User: The target is a STAS/SEC14 domain-containing protein from Hymenobacter.

Target sequence: MAELASRLYFENAAGRVGEDALGFVRLTYAAGRREMAVWQGLLQHTKHLLARQRSGLLLVDQRHMSAFSLSEQAWLIEQWLPQAIVEGGYRYGAVVQAQDAFARLAMDTVRLHAQALELTYRYFPEEASAIAWLEQQLTW

Starting minibinder sequence: NIMKEKKLKKLREKRDLIAGYMAEYEEKRKGSTDVSESAQLQAESYEPYKAEYRKVKRQIKELEAQ

Computed backbone of the complex, before any changes:
């Protein structure tokens, strides 16, 4: 299982981020409410790990994630994504879709704004297809 | 006016996006007795998005009247 090959880098109440043996970064959101600073800390570690790996590939597991608030969306779009691209080399995001409709709405809003950035997001109903797609980006 | 039409297009896309997810949630909650934390968080998300939907509709109407 790809999960067994993952190496934990950082974990807090908002989720966890690690390295996958296949050469991408894996971010998994926890269920429940998020504190802004805790969530921002998780994403800053994700950015640092992207920068260290230099693959540009991120698997984002949103299956149990509650919706981003409007202020979380704004920070993600205006601050984190541009920094992740420039500093982290972030290029391809494979999103395992949230069960929560408003979590999906929030991510669609982020995706619409991400169209102006040099970043490709793609949605998947399950982890295996997300991983397969990311592996294709490693080979062209 | 090309800038007006671009702004209207984005607002209408946003309106339709919000409306679709609101409708999905409204259908799911019909007859539901779910009181889990997940259900509570979803209900808490609904009201701000409902307000955002009304705001976007108002912005479209104002821009169309120019």
């Amino acid at each position: 299982m790809a999960e067994l090959a993952s190496r934990l880098y950082f974990e807090n109440a908002a989720g966890r981020v690690g390295e996958d043996a296949l050469g991408f970064v894996r971010l998994t959101y926890a269920a429940g409410r998020r504190e802004m600073a805790v969530w921002q800390g998780l994403l800053q570690h994700t950015k640092h790990l992207l920068a260290r790996q230099r693959s540009g590939l991120l698997l984002v597991d949103q299956r149990h994630m509650s919706a981003f608030s409007l202020s979380e969306q704004a920070w993600l779009i205006e601050q984190w994504l541009p920094q992740a691209i420039v500093e982290g080399g972030y290029r391809y995001g494979a999103v395992v879709q949230a069960q929560d409709a408003f979590a999906r709405l929030a991510m669609d809003t982020v995706r619409l704004h991400a169209q102006a950035l040099e970043l490709t997001y793609r949605y998947f109903p399950e982890e295996a297809s997300a991983i397969a797609w990311l592996e294709q980006q490693l080979t062209w | 006016n090309i800038m007006k039409e671009k702004k209207l297009k984005k607002l209408r896309e946003k309106r339709d996006l919000i409306a679709g997810y609101m409708a999905e949630y409204e259908e799911k909650r019909k007859g539901s007795t779910d009181v889990s934390e997940s259900a509570q968080l979803q209900a808490e998300s609904y009201e701000p998005y409902k307000a955002e939907y009304r705001k976007v509709k108002r912005q479209i109407k104002e821009l169309e009247a120019q």

Advisor: Every structure and effect on binding described here comes from computation, not from an experiment.

User: The first step swaps binder Tyr46 to Leu. The tyrosine sits in the second helix, against the target's Phe102. What happens?

Advisor: The swap is computed to be strongly unfavorable, so the starting design remains the incumbent, the best so far. The variant cannot be placed reliably on the target, which leaves no new contacts to interpret. Leucine's branched shape may fit poorly beside Phe102.

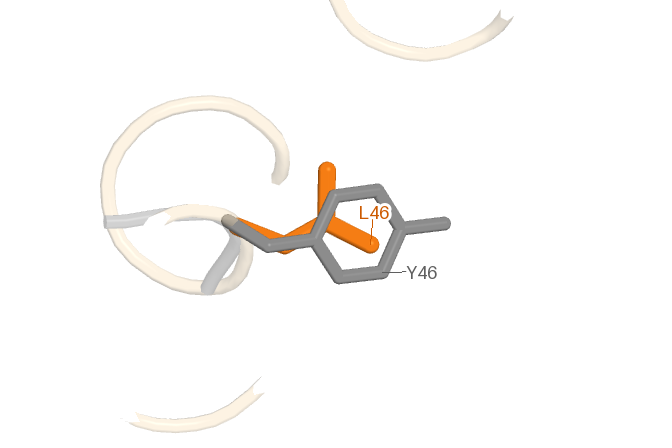
Tyr46 to Leu, with the old binder laid onto the new pose; old side chains are gray, new ones orange and target residues blue, though none is near enough to appear here. In every panel, a dashed line is a polar contact in that particular model; the description keeps to bonds found in a majority of the models.

User: Binder Glu44, in the same helix, forms a salt bridge with the target's Arg33. What about Glu44 to Asp?

Advisor: It ranks far worse, and the incumbent stays. No trustworthy bound arrangement emerges. Aspartate keeps the negative charge but is one carbon shorter, so it may fail to reach the arginine on its loop.

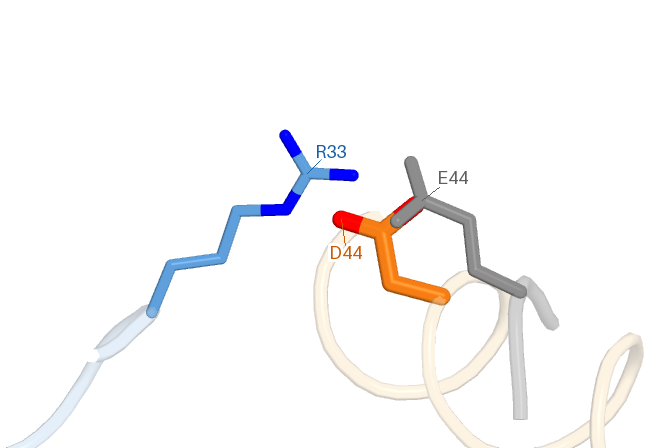
Glu44 to Asp, beside the target's Arg33.

User: And Glu44 to Trp, replacing that same partner of the target's Arg33?

Advisor: That is another large predicted loss, so Glu44 is kept. The binder's placement is again uncertain. Tryptophan can stack against arginine, but it is bulky and uncharged. Together, the two swaps suggest that this site needs both glutamate's charge and its length.

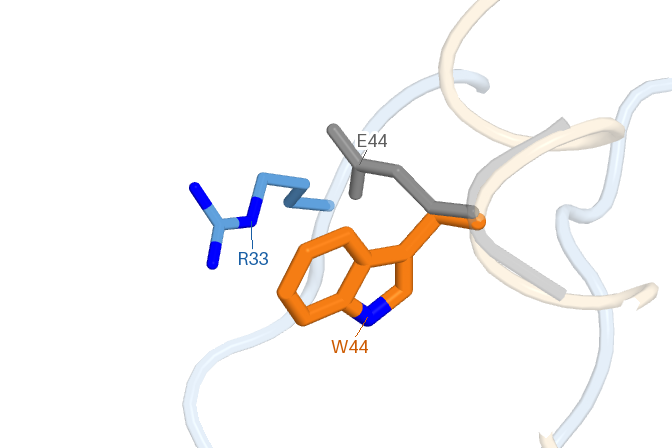
Glu44 to Trp, beside the target's Arg33.

User: Binder Tyr49, in the second helix, hydrogen-bonds to the target's Gln73 and touches Phe102 and Leu105. How does Tyr49 to Trp fare?

Advisor: It outperforms the incumbent in silico and replaces it. Tryptophan gives up the hydrogen bond and lies against the target's Leu70, Gln73, Phe102, Leu105, Ala106 and Thr109. It may suit this largely nonpolar patch better than tyrosine does, though the wider contact need not be the cause.

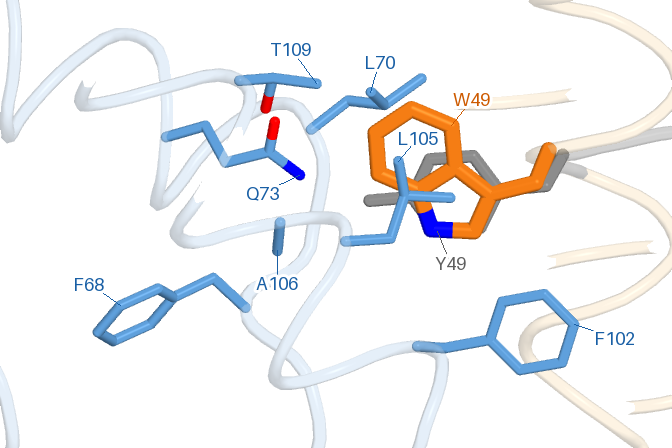
Tyr49 to Trp, among the target's Leu70, Gln73, Phe102, Leu105, Ala106 and Thr109.

User: The next step combines Lys10 to Phe and Met22 to Leu in the binder's first helix with Pro48 to Glu in its second. Lys10 grazes the target's Leu112 and Gln115, Met22 grazes Phe102, and Pro48 has no consistent partner.

Advisor: The trio is a predicted gain, and all three swaps enter the incumbent. Phe10 rests against the target's Leu112 and His113, Leu22 meets Phe102, and Glu48 touches Leu70 and hydrogen-bonds to its backbone. Binder Tyr21 loses its packing against the target's Asp108 but keeps its hydrogen bond there. Added nonpolar contact and the new backbone bond could both help, but no single swap can be credited.

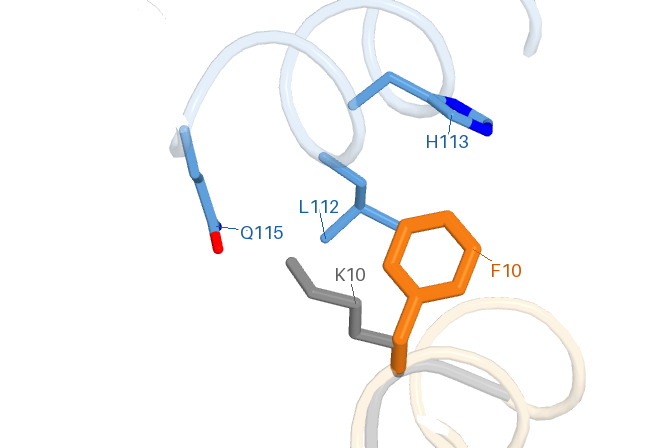
Lys10 to Phe, near the target's Leu112, His113 and Gln115.

User: Binder Tyr21, in the first helix, touches the target's Ala101, Arg104 and Leu105, besides bonding to Asp108. What does Tyr21 to Asn do?

Advisor: It ranks about the same and is not carried forward. Asparagine reaches only the target's Leu105, while binder Leu17 loses Leu105 and binder Leu22 loses Phe102. The contacts do not explain why so much can go at so little predicted cost.

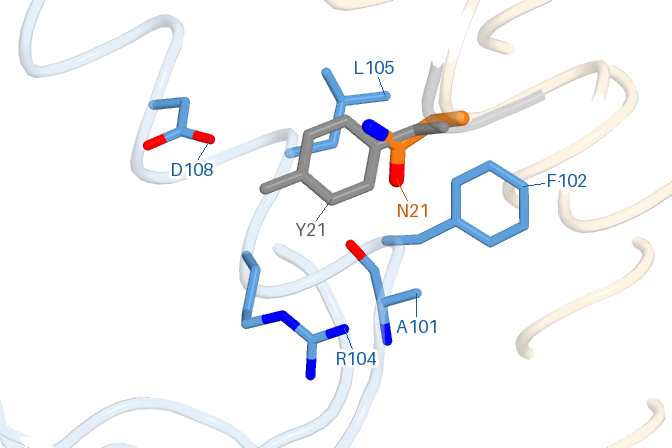
Tyr21 to Asn, with the target's Ala101, Arg104, Leu105 and Asp108.

User: What about binder Tyr46 to Met, where the tyrosine leans on the target's Phe102?

Advisor: This variant underperforms in silico, so Tyr46 stays. Methionine still touches Phe102, which suggests that nonpolar contact alone is not enough here and that the particular fit matters.

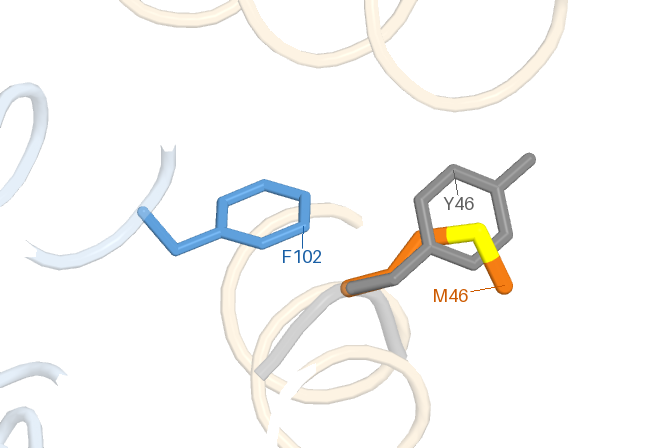
Tyr46 to Met, next to the target's Phe102.

User: Now the binder takes Phe10 to Asp, Tyr25 to Phe and Glu48 to Lys. On the target, Phe10 touches Leu112 and His113, first-helix Tyr25 touches Phe102, and Glu48 contacts Leu70 and bonds to its backbone.

Advisor: The combination ranks far worse and is dropped. Phe25 keeps the contact with the target's Phe102, but neither Asp10 nor Lys48 finds a lasting partner. Aspartate lacks the ring's nonpolar surface, and lysine's side chain cannot accept a hydrogen bond. Those two are the likelier causes, although their effects are not separated.

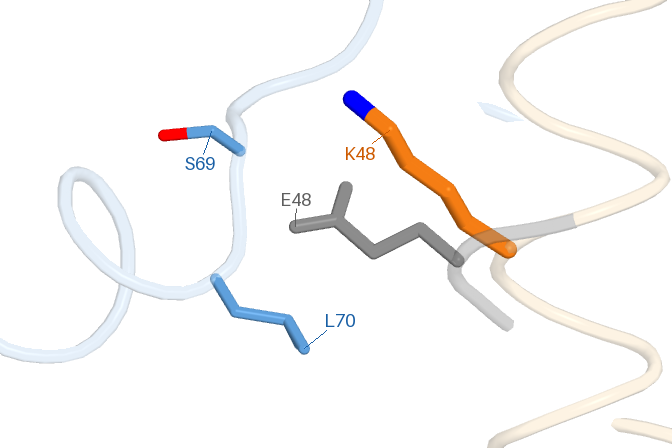
Glu48 to Lys, near the target's Ser69 and Leu70.

User: Binder Thr33 lies in a loop and makes no regular contact with the target. How does Thr33 to Asn compare?

Advisor: The computed effect is neutral, and the incumbent stands. Asparagine also stays clear of the target, so exchanging these small polar residues probably leaves the interface alone.

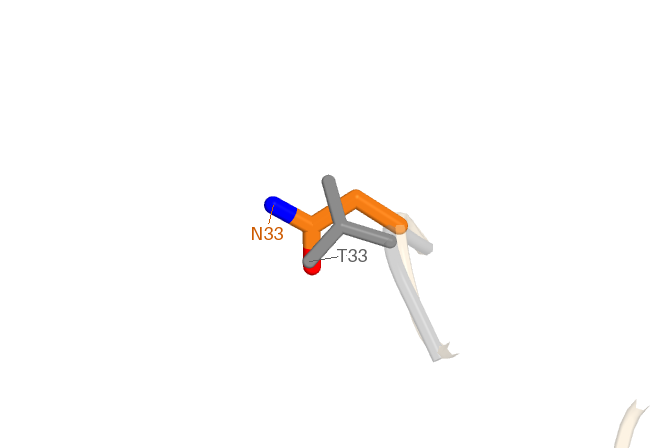
Thr33 to Asn in the binder's loop, with no target residue near enough to draw.

User: Binder Trp49 spans the target's Leu70, Gln73, Phe102, Leu105, Ala106 and Thr109. What comes of Trp49 to Gln?

Advisor: The swap is computed to be favorable, and Gln49 joins the incumbent. Glutamine touches just the target's Phe102 and Leu105, so the extent of contact does not explain the result. A slimmer, flexible side chain may let the neighboring residues settle more comfortably.

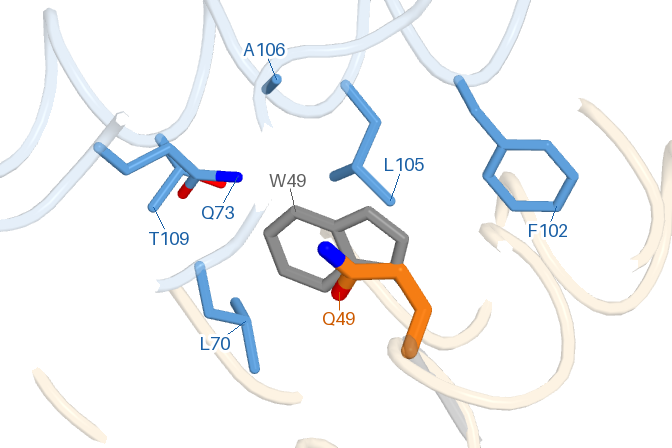
Trp49 to Gln, among the target's Leu70, Gln73, Phe102, Leu105, Ala106 and Thr109.

User: What about binder Tyr21 to Asp? The tyrosine still meets the target's Ala101, Arg104 and Leu105 and bonds to Asp108.

Advisor: It is a predicted loss, so Tyr21 remains. Aspartate touches only the target's Leu105. Binder Leu17 and Leu22 lose Leu105 and Phe102 respectively, while binder Gln42 gains a hydrogen bond to the target's Asp100. Asparagine sheds the same contacts without penalty in the earlier incumbent, so the likely trouble is a negative charge close to Asp108.

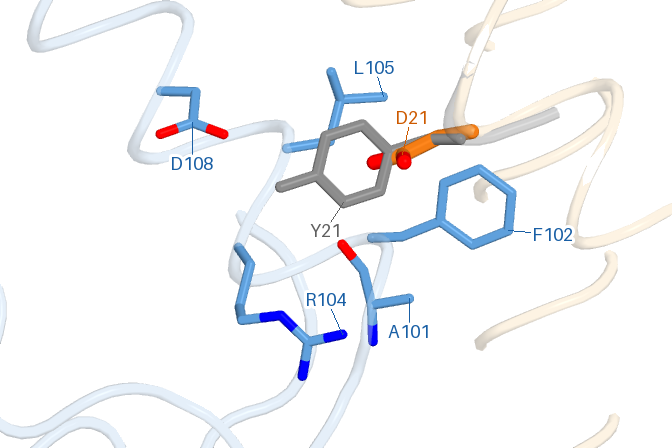
Tyr21 to Asp, with the target's Ala101, Arg104, Leu105 and Asp108.

User: Next come Glu24 to Asp, Tyr25 to Phe and Tyr46 to Glu together. Binder Glu24, in the first helix, forms a salt bridge with the target's Arg104, and both tyrosines touch its Phe102.

Advisor: The variant ranks roughly level with the incumbent, which is retained. Asp24 loses the salt bridge, Phe25 and Glu46 both contact the target's Phe102, and binder Gln42 gains a hydrogen bond to Asp100. Gains and losses may cancel. In this combination, at least, position 46 can do without an aromatic ring.

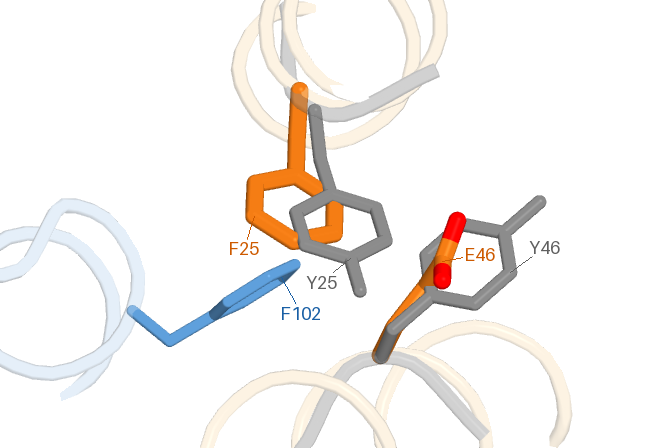
Tyr25 to Phe and Tyr46 to Glu, around the target's Phe102.

User: How about binder Tyr21 to Gln, Gln42 to Tyr and Glu48 to Leu? On the target, Tyr21 engages Ala101, Arg104, Leu105 and Asp108, and second-helix Gln42 touches Asp100. Glu48 now touches Ser69 as well as Leu70, whose backbone it bonds to.

Advisor: The set is computed to be strongly unfavorable and is discarded. The predicted complex is too uncertain for its contacts to be read. Leucine cannot make Glu48's hydrogen bond, and tyrosine could crowd the target's Asp100, but either explanation is conjecture.

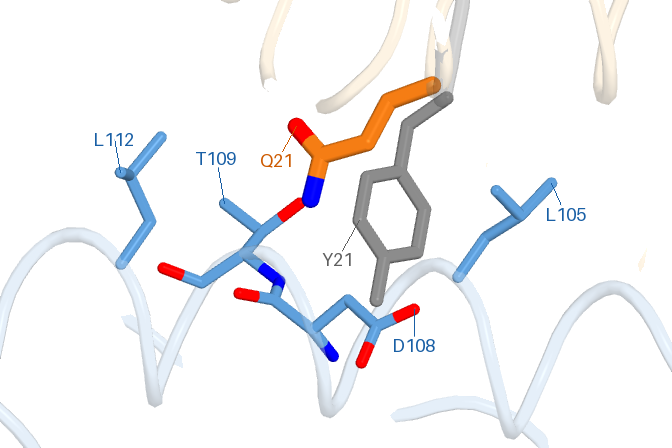
Tyr21 to Gln, with the old binder laid onto the new pose, near the target's Leu105, Asp108, Thr109 and Leu112.

User: Another step joins Lys14 to His, Tyr21 to Ile and Tyr46 to Val. Binder Lys14, in the first helix, brushes the target's Thr109, Leu112 and His113. Tyr21 has its partners from Ala101 to Asp108, and Tyr46 has Phe102.

Advisor: A large predicted loss follows, leaving the incumbent in place. His14 touches the target's Thr109, Val46 touches Phe102, and Ile21 meets Ala101, Phe102 and Leu105. Binder Gln42 gains a hydrogen bond to Asp100, while binder Leu17 loses Leu105. Isoleucine and valine branch close to the backbone and may fit these helical sites awkwardly, though the blame cannot be assigned to one swap.

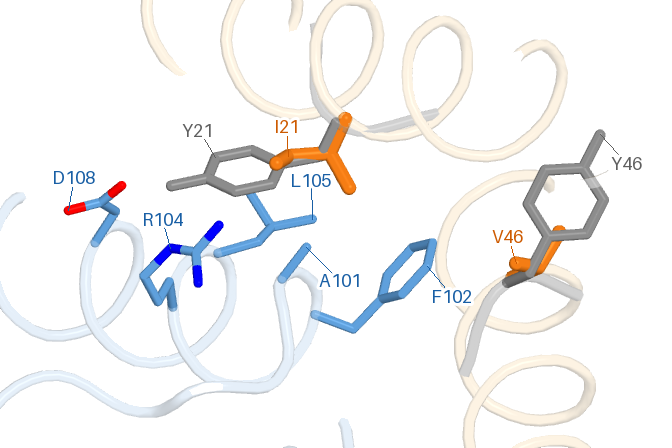
Tyr21 to Ile and Tyr46 to Val, with the target's Ala101, Phe102, Arg104, Leu105 and Asp108.

User: What of binder Tyr21 to Phe, Leu41 to Phe and Gln42 to Ser? Tyr21 bonds through its hydroxyl to the target's Asp108, second-helix Leu41 lies against Gly32 and Arg33, and Gln42 touches Asp100.

Advisor: Together they underperform by a wide margin in silico, and none is kept. Phe21 retains the target's Ala101, Arg104 and Leu105 without the hydrogen bond. Phe41 meets Arg33, Ser66 and Ala67, and Ser42 hydrogen-bonds to Asp100. Binder Leu22 loses Phe102, and binder Glu48 loses Ser69. The larger residue at 41 might shift the binder, but this step does not isolate it.

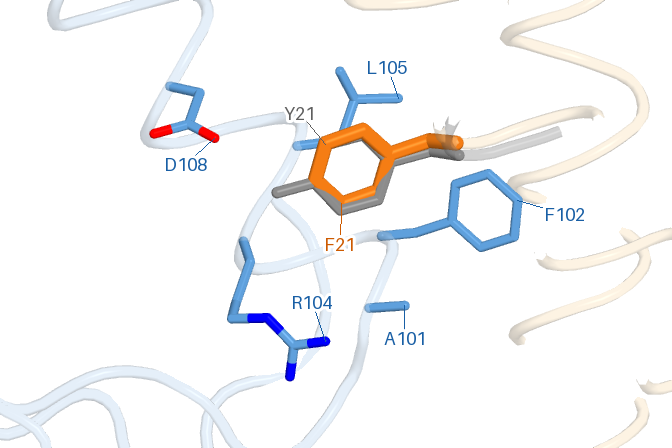
Tyr21 to Phe as part of a triple swap, with the target's Ala101, Arg104, Leu105 and Asp108.

User: Binder Glu13, in the first helix, touches the target's Leu112. What does Glu13 to Gln do?

Advisor: The ranking is essentially unchanged, so Glu13 stays. Glutamine makes the same contact, suggesting that the charge matters little beside this nonpolar residue.

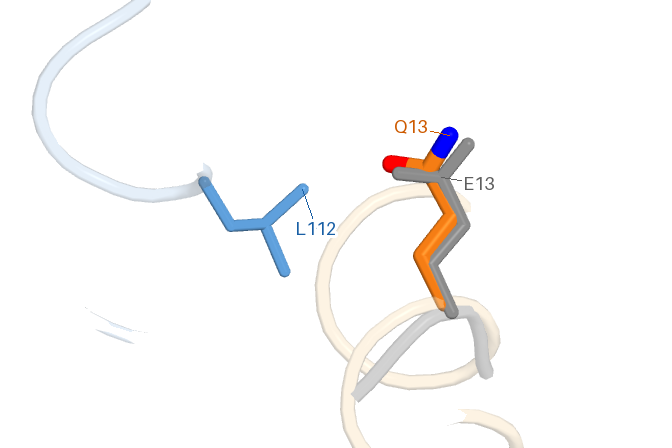
Glu13 to Gln, beside the target's Leu112.

User: And binder Tyr21 to Phe alone? The tyrosine's ring meets the target's Ala101, Arg104 and Leu105, and its hydroxyl bonds to Asp108.

Advisor: It performs about as well as the incumbent in silico and is not adopted. The ring contacts persist, while the hydrogen bond goes and binder Leu22 loses the target's Phe102. The hydroxyl therefore seems dispensable. The large predicted loss in the triple containing this swap probably involves Phe41, Ser42 or an interplay among the three.

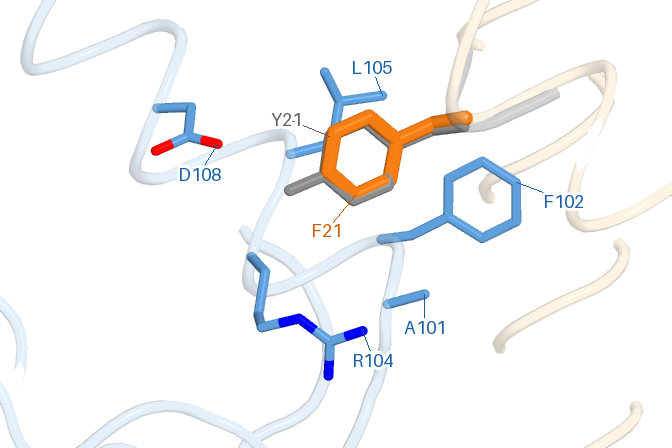
Tyr21 to Phe alone, with the target's Ala101, Arg104, Leu105 and Asp108.

User: Consider Tyr25 to Phe, Leu41 to Tyr and Ser45 to Gln. Binder Tyr25 and second-helix Ser45 both touch the target's Phe102, and Leu41 touches its Gly32 and Arg33.

Advisor: This combination ranks worse and is set aside. Phe25 keeps the target's Phe102, and Gln45 touches Ala67 and Phe102. Tyr41 meets Arg33, Ser66 and Ala67, hydrogen-bonding to the Ala67 backbone. Binder Tyr21 adds packing against Asp108, and binder Gln42 bonds to Asp100. However, binder Glu48 loses Ser69 and its bond to Leu70, and binder Glu52 loses contact with Leu70. The bulkier side chains may make their new contacts at the expense of those farther along the helix.

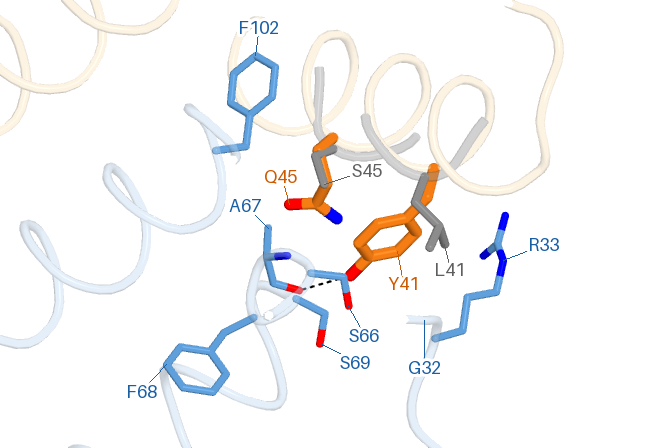
Leu41 to Tyr and Ser45 to Gln, with the target's Gly32, Arg33, Ser66, Ala67 and Phe102.

User: What about binder Leu41 to Thr, at that same spot against the target's Gly32 and Arg33?

Advisor: The swap is computed to be unfavorable, so Leu41 is kept. Threonine only skims the target's Arg33 and Ser66. Binder Gln42 gains a hydrogen bond to Asp100, and binder Leu22 loses Phe102. A shorter, more polar side chain probably covers this loop less well than leucine.

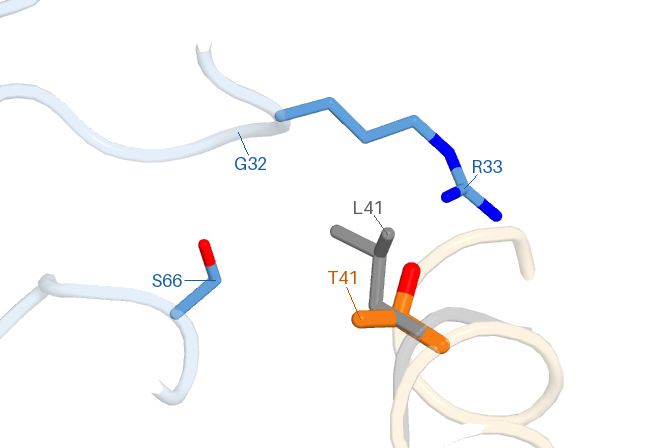
Leu41 to Thr, near the target's Gly32, Arg33 and Ser66.

User: Which design ranks best overall?

Advisor: The incumbent carrying Lys10 to Phe, Met22 to Leu, Pro48 to Glu and Tyr49 to Gln does. It ranks far better than the start, and its interface is predicted with confidence.

Its sequence is: NIMKEKKLKFLREKRDLIAGYLAEYEEKRKGSTDVSESAQLQAESYEEQKAEYRKVKRQIKELEAQ

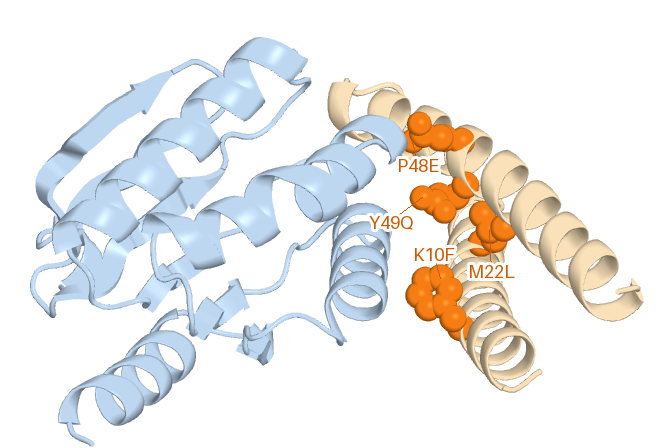
The whole final complex, with the target pale blue, the binder pale orange and the side chains that differ from the start as orange spheres.

User: What does this target want from a binder?

Advisor: The predictions favor two helices that surround the target's Phe102 and Leu105, using binder Leu17, Tyr21, Leu22, Tyr25, Ser45, Tyr46 and Gln49. At binder position 49, glutamine ranks above tryptophan, which ranks above tyrosine, so more contact is not always better. Position 21 tolerates phenylalanine or asparagine, but aspartate is disfavored. Position 46 prefers tyrosine to leucine or methionine, although glutamate is tolerated in one combination.

Around that core, the predictions favor binder Glu44 paired with the target's Arg33, with neither aspartate nor tryptophan as a substitute. They also favor a medium-sized nonpolar residue at binder position 41, where threonine ranks worse, as do both combinations with an aromatic ring there. Binder Phe10 against the target's Leu112 and His113, and binder Glu48 at the backbone of its Leu70, are supported only by combined swaps. Those results favor keeping a nonpolar ring at 10 and a hydrogen-bond acceptor at 48, and avoiding added bulk that may pull the second helix away from Leu70.